# Shaping a minibinder for a plasmid stabilization protein

The surface covered by the binder was a helical stretch of a plasmid stabilization protein from Hyphomicrobiales, where acidic side chains and histidines lie alongside aliphatic and aromatic ones.

The target sequence: MAVAFSPAAVQDLEEIGDYIHTDNPIAAYHVIAELRVRCNRLVDMPRMGVPRPELWAGLRAFPFRRYVVFYTVEGEDVRIERILHGARDIETIFGKEDERPEG

The starting minibinder, 64 residues long: MDIEDLELFLELFKEALKTTSNVEEALETAFEKFKKLMEKKGKKLPFSDIYFFFKYAEEYAKNQ

The predicted pose of the binder on its target:
Amino acid sequence: MAVAFSPAAVQDLEEIGDYIHTDNPIAAYHVIAELRVRCNRLVDMPRMGVPRPELWAGLRAFPFRRYVVFYTVEGEDVRIERILHGARDIETIFGKEDERPEG
Amino acid sequence: MDIEDLELFLELFKEALKTTSNVEEALETAFEKFKKLMEKKGKKLPFSDIYFFFKYAEEYAKNQ
């Protein structure tokens, strides 16, 4: 079983890393490394996060530092969908799901 | 990712390891020097490259 990151989640990681790294690159590295470790624990406990179906069907979430990790589970496969700062307007962000790049 | 940038970072990391056995300290020292060199080139790398460089250097140190 593996944890996959959606394209949006990869971009979220990049933004988080860039934000922290400006002031402290070692801290940014450790935050992202720890986050990846926490996400990988979902292999063993894929349903540990709180269901958030009101945001997106099948979505689950768990907190990590100032962020919330949003993921979905298909059988035993886990896909990290978004990693968002907890102060962001999460409902607005997920309300834009139909605005994915179409070309 | 530019492989020449990785090679530069790794060289700086190996040099830092001559003055400290603390891998985290060596990473910090190497990155500060690397950042200055990239600024002189007018080059700014995405964090994903920096993350990879740190991870690669840690694996290098683990195999020493």

All structures and binding effects below, however believable, were computed rather than measured. Each round applied a set of binder substitutions to the running best.

## Round 1: E28Q and F31Y

E28Q and F31Y altered helix 2 of the starting design, which had no reliable pose from which to read contacts. The predicted effect was positive, and both were kept.

Q28 and Y31 rested against target P25, and Y31 also packed against target H21 and hydrogen-bonded to it. The added hydroxyl may have helped orient the binder, though removing the glutamate's charge could also have contributed.

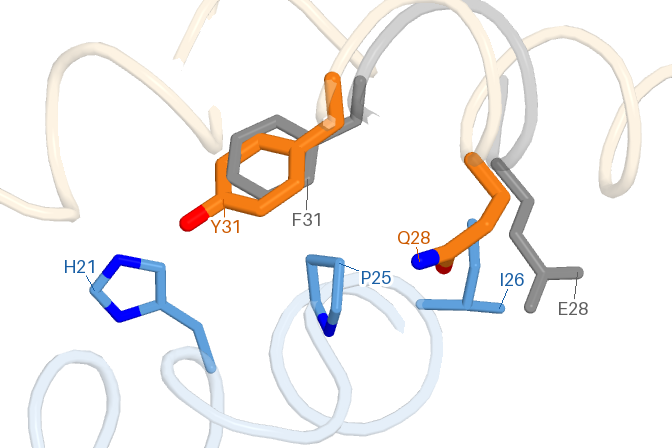
F31Y and E28Q near target H21, P25 and I26, with old side chains gray, new ones orange and target residues blue. Dashes in these pictures mark polar contacts in a single prediction; only those that persist from model to model count as bonds in the text.

## Round 2: L6V, P46T and I50S

L6 in helix 1 and I50 in helix 3 had no lasting target contacts, while loop residue P46 grazed target E14 and D18. With all three replaced, the design ranked better and became the running best.

S50 and the backbone of T46 both hydrogen-bonded to target H21, and V6 made no steady contact. Y31 lost its hold on that histidine, and binder L27 stopped packing against target I26. The new polar pairing plausibly outweighed those losses.

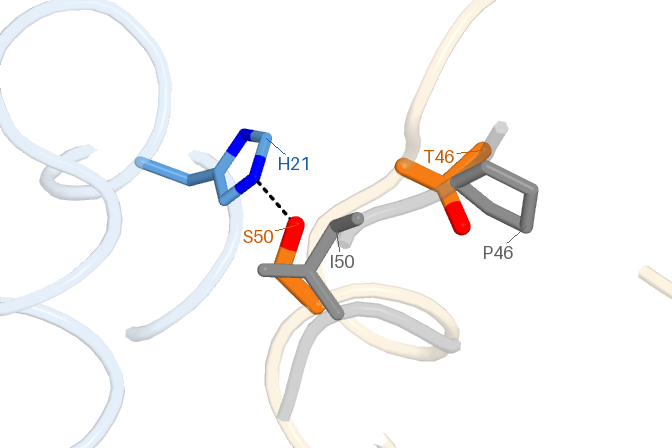
P46T and I50S around target H21, with the old binder superimposed on the new pose.

## Round 3: E24H and E58Q

E24 in helix 2 had packed against target H30, and E58 in helix 3 against target Y29, each with a hydrogen bond. Predicted affinity was far lower after E24H and E58Q, which were dropped.

The variant could not be placed reliably. Both carboxylates were good hydrogen-bond acceptors, and either loss might have been responsible.

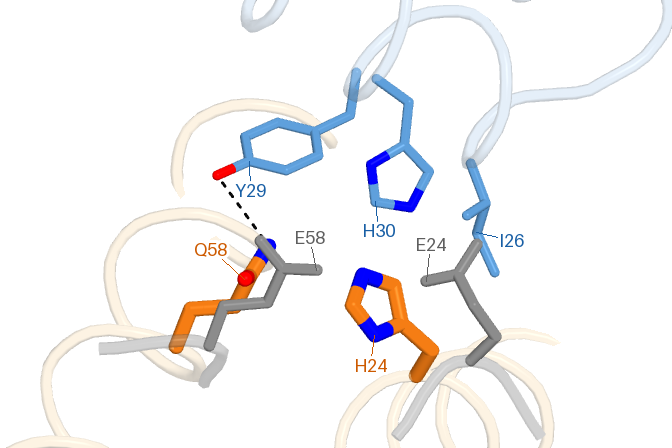
E58Q and E24H beside target I26, Y29 and H30.

## Round 4: F47L, Y51F and E58F

Along helix 3, F47 had nestled among target G17, D18, H21, A28 and I32. Y51 had covered target Y29, I32 and A33, and E58 had bonded to target Y29. The calculation strongly disfavored these substitutions, leaving the running best unchanged.

No dependable pose emerged. Leucine may have underfilled the space left by the ring, while the new phenylalanines removed polar groups.

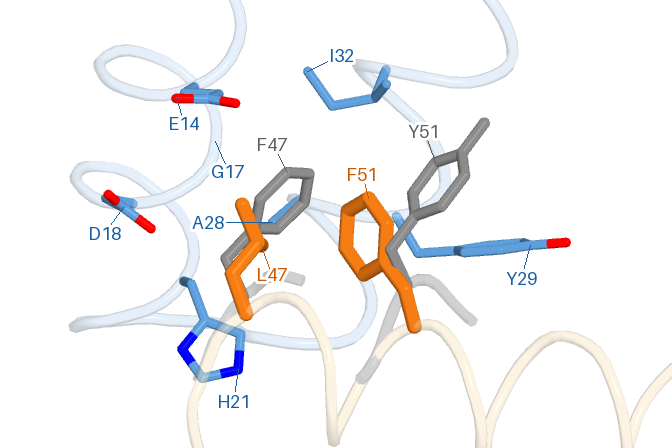
F47L and Y51F with target G17, D18, H21, A28, Y29 and I32.

## Round 5: F47Q and Y51W

F47Q put an amide where a ring had met target G17 and A28, and Y51W enlarged the ring lying on target Y29, I32 and A33. The pair ranked far worse and was discarded.

Its placement was uncertain, but burying a polar group or crowding the target helix could each explain the result.

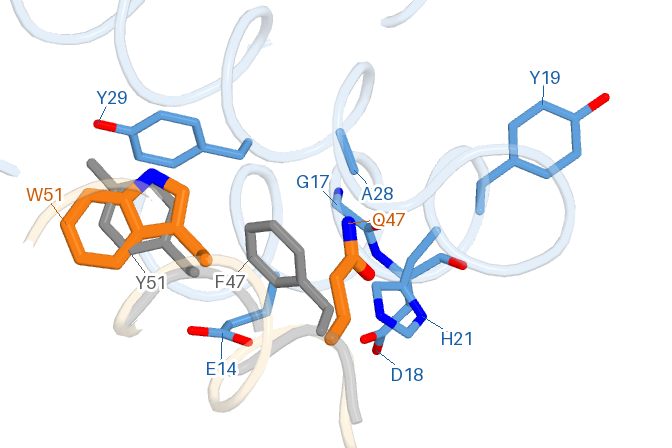
F47Q and Y51W overlaid on the earlier pose, near target G17, D18, H21, A28 and Y29.

## Round 6: S48N and Y51M

S48 in helix 3 had hydrogen-bonded to target E14, and Y51 had occupied the patch around target I32. S48N with Y51M had a large negative predicted effect, and neither was retained.

The binder lacked a settled position. Flexible methionine may have been a poor substitute for a flat ring, although asparagine could also have disturbed the hydrogen bond.

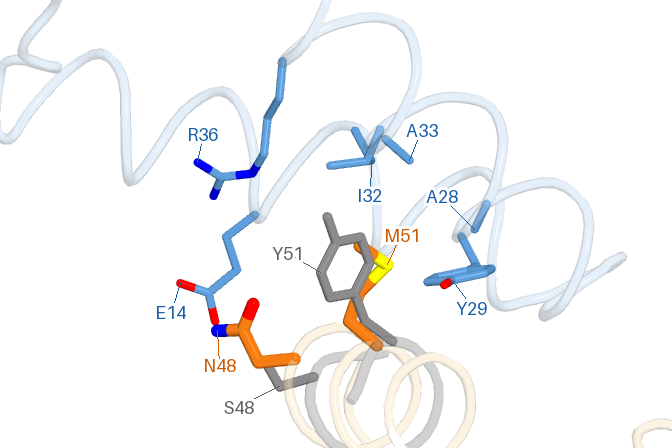
Y51M and S48N alongside target E14, Y29, I32 and A33.

## Round 7: S21G and S48R

S21G changed a binder loop residue with no persistent target contact, and S48R replaced the serine bonded to target E14. Predicted affinity was higher, so both went forward.

R48 formed a salt bridge with target E14, while G21 stayed out of the interface and T46 lost its backbone bond to target H21. Pairing opposite charges was the likeliest benefit, though it was not tested alone.

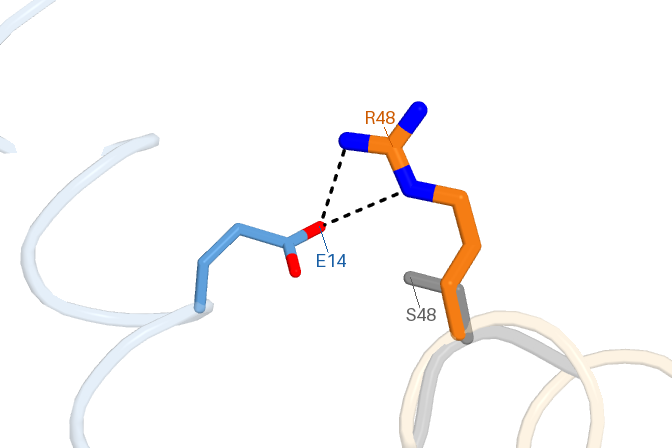
S48R next to target E14.

## Round 8: S50R and F54L

S50 had bonded to target H21, and F54, a turn along helix 3, had spanned target P25, I26 and Y29. The substitutions were heavily disfavored by the calculation and set aside.

There was no trustworthy pose to inspect. Arginine may have been too bulky for the serine's place, and leucine offered less packing surface than phenylalanine.

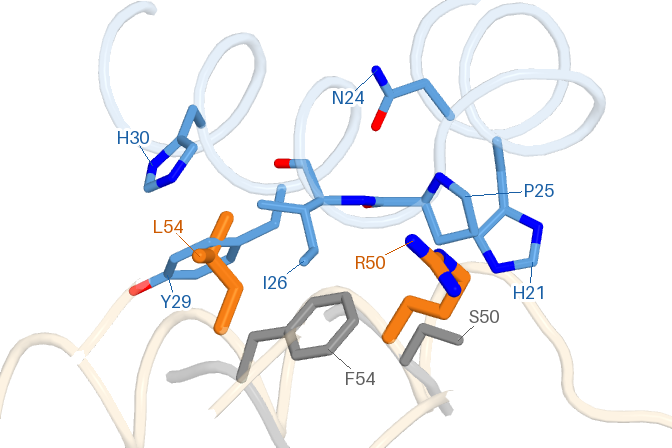
F54L and S50R superimposed on the earlier pose, near target H21, P25, I26 and Y29.

## Round 9: L27F and Y51I

L27 in helix 2 had only brushed target I26, whereas Y51 had lain across target Y29, I32 and A33. The variant ranked much worse, and the running best stood.

Its contacts could not be assigned. Branched isoleucine probably lacked tyrosine's reach, but extra bulk at binder position 27 may also have interfered.

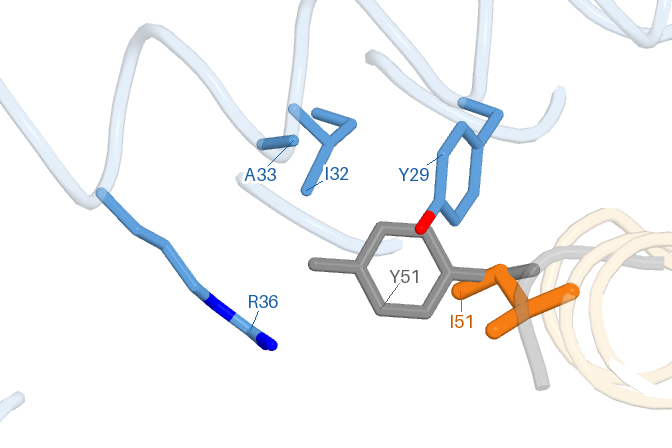
Y51I facing target Y29, I32, A33 and R36.

## Round 10: L10M, F54L and Y56K

F54L again removed the ring on target P25, I26 and Y29. L10 in helix 1 and Y56 in helix 3 had no stable target contacts. The calculation favored this combination, and it was adopted.

L54 still packed against target I26 and Y29, while M10 and K56 remained uninvolved. Y31 and the T46 backbone regained their bonds to target H21, and Y31 took over from Q28 against target I26. Leucine was thus tolerated here, making S50R the likelier problem in round 8.

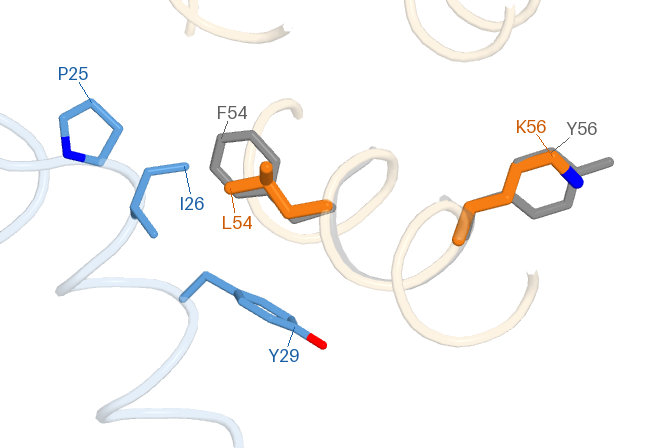
F54L and Y56K with target P25, I26 and Y29.

## Round 11: L27E, F47G and L54I

L27 had skimmed target I26 and H30, F47 had filled the space around target G17 and A28, and L54 had rested on target I26 and Y29. Predicted affinity was much lower, and the substitutions were rejected.

No clear pose remained. Glycine removes the whole side chain and tends to loosen helices, so F47G was a plausible, though unisolated, cause.

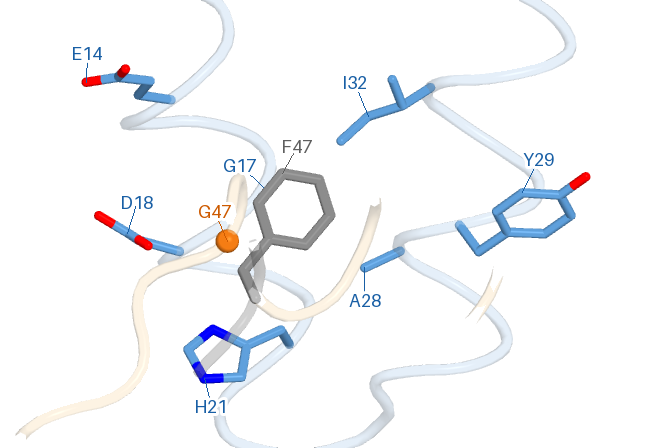
F47G amid target G17, D18, H21, A28 and I32.

## Round 12: Q28L and Y51V

Binder Q28 had been in light contact with target I26, and Y51 had still covered target Y29, I32 and A33. The predicted effect was strongly negative, so both original residues stayed.

The variant had no convincing placement. Valine is short and poorly suited to helices, which could explain the decline, though Q28L may have shared the blame.

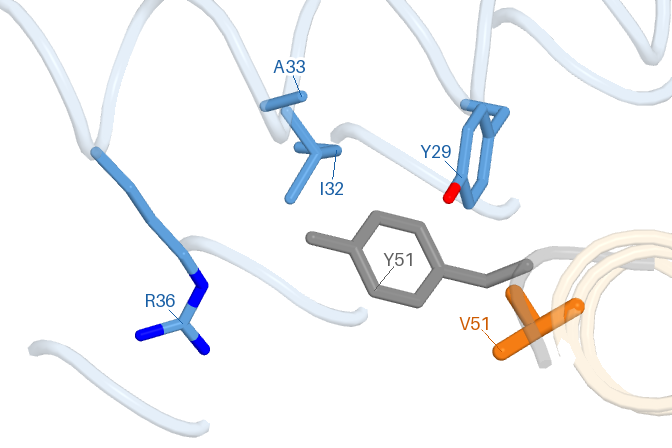
Y51V opposite target Y29, I32, A33 and R36.

## Round 13: K44E, F52H and E58S

Neither loop residue K44 nor F52 in helix 3 had engaged the target steadily, while E58 had packed against target Y29 with a hydrogen bond. The ranking was essentially unchanged, and the substitutions were not kept.

S58 preserved both interactions, and E44 and H52 added none. Binder position 58 apparently did not need a charge, which shifted suspicion for round 3 toward E24H.

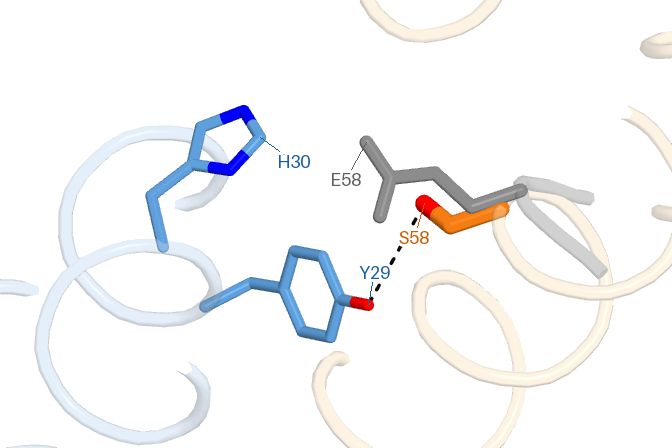
E58S near target Y29 and H30.

## Round 14: D2E, G21S and N22D

Binder loop residues D2, G21 and N22 had no regular target partners. Predicted affinity stayed about level after their replacement, so the running best was retained.

The new residues found no partners either. Q28 replaced Y31 in packing against target I26, seemingly an even trade.

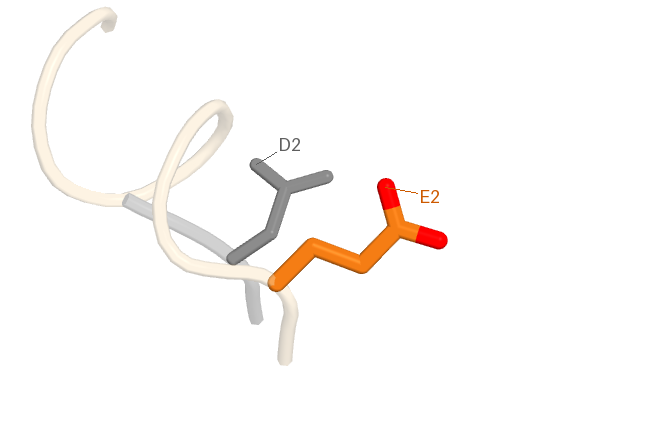
D2E, with no target residue near enough to show.

## Round 15: I3Q and F53I

I3 in helix 1 and F53 in helix 3 had both lacked sustained target contact. I3Q with F53I ranked better and became the running best.

Neither new residue joined the interface, although R48 now packed against target E14. The contacts did not clearly explain this gain.

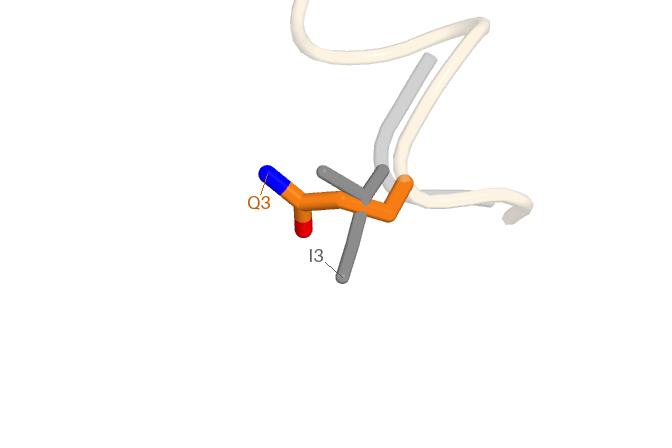
I3Q, with no target residue within drawing distance.

## Round 16: E24F and Y31Q

E24 had bonded to and packed against target H30, while Y31 had bonded to target H21 and leaned on P25. This pair was sharply disfavored by the calculation and dropped.

F24 made no steady contact, and Q31 kept only target P25. E58 gained a bond to target H30, but R48 lost its packing on target E14. Breaking the bonds from helix 2 to the histidines was probably costly.

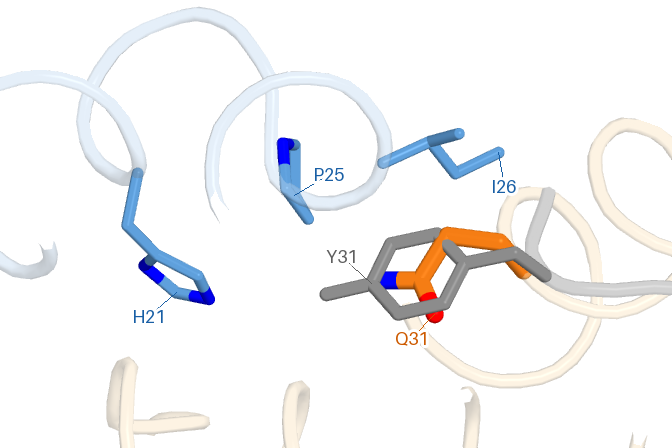
Y31Q beside target H21, P25 and I26.

## Round 17: Y31M and Y51I

Y31 had linked target H21 and P25, and Y51 had stretched over target Y29, I32 and A33. Replacing both tyrosines gave far lower predicted affinity, and the variant was discarded.

M31 packed against target P25 and I26 without bonding to H21. I51 reached only target Y29, and R48 again lost its packing. These nonpolar replacements seemingly could not match tyrosine's reach and hydrogen bonding.

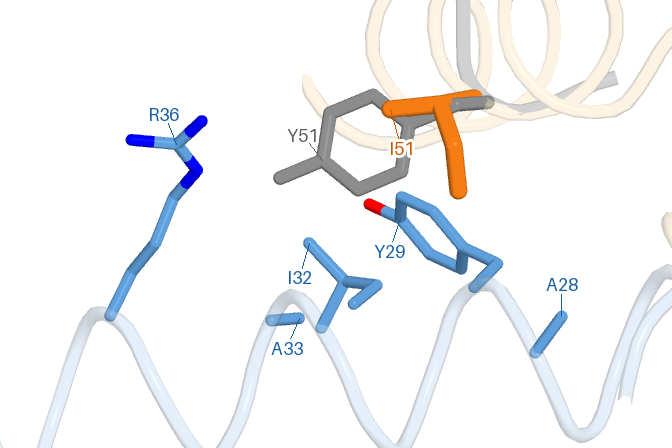
Y51I with target Y29, I32 and A33.

## What this target wants from a binder

The overall best came from round 15 and ranked far better than the start, with a confidently predicted interface. It carried I3Q, L6V, L10M, S21G, E28Q, F31Y, P46T, S48R, I50S, F53I, F54L and Y56K.

Its sequence: MDQEDVELFMELFKEALKTTGNVEEALQTAYEKFKKLMEKKGKKLTFRDSYFILKKAEEYAKNQ

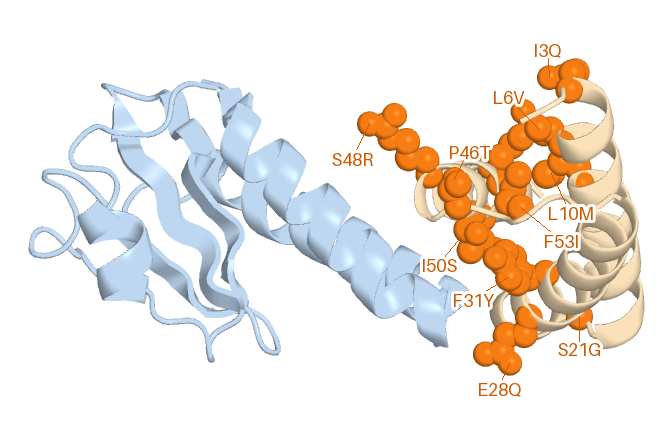
The whole final complex, with the target pale blue, the binder pale orange and side chains that differ from the start as orange spheres.

The predictions favored an aromatic center on binder helix 3, with F47 against target G17, D18, H21, A28 and I32, and Y51 across target Y29, I32 and A33. Every variant replacing either ranked far worse, even with another aromatic at position 51, although other substitutions always came along. Nearby, leucine sufficed at binder position 54, K55 packed against target Y29, and Q28 against target I26.

Around that center, the calculations favored matched polar partners. Binder R48 paired with target E14, and E24 with target H30. Y31, the small S50 and the T46 backbone bonded to target H21, while either glutamate or serine at position 58 served target Y29.

By these predictions, the changes to avoid were replacing the central rings, putting a bulky residue at binder position 50, and stripping the hydrogen-bond partners from the target's histidines.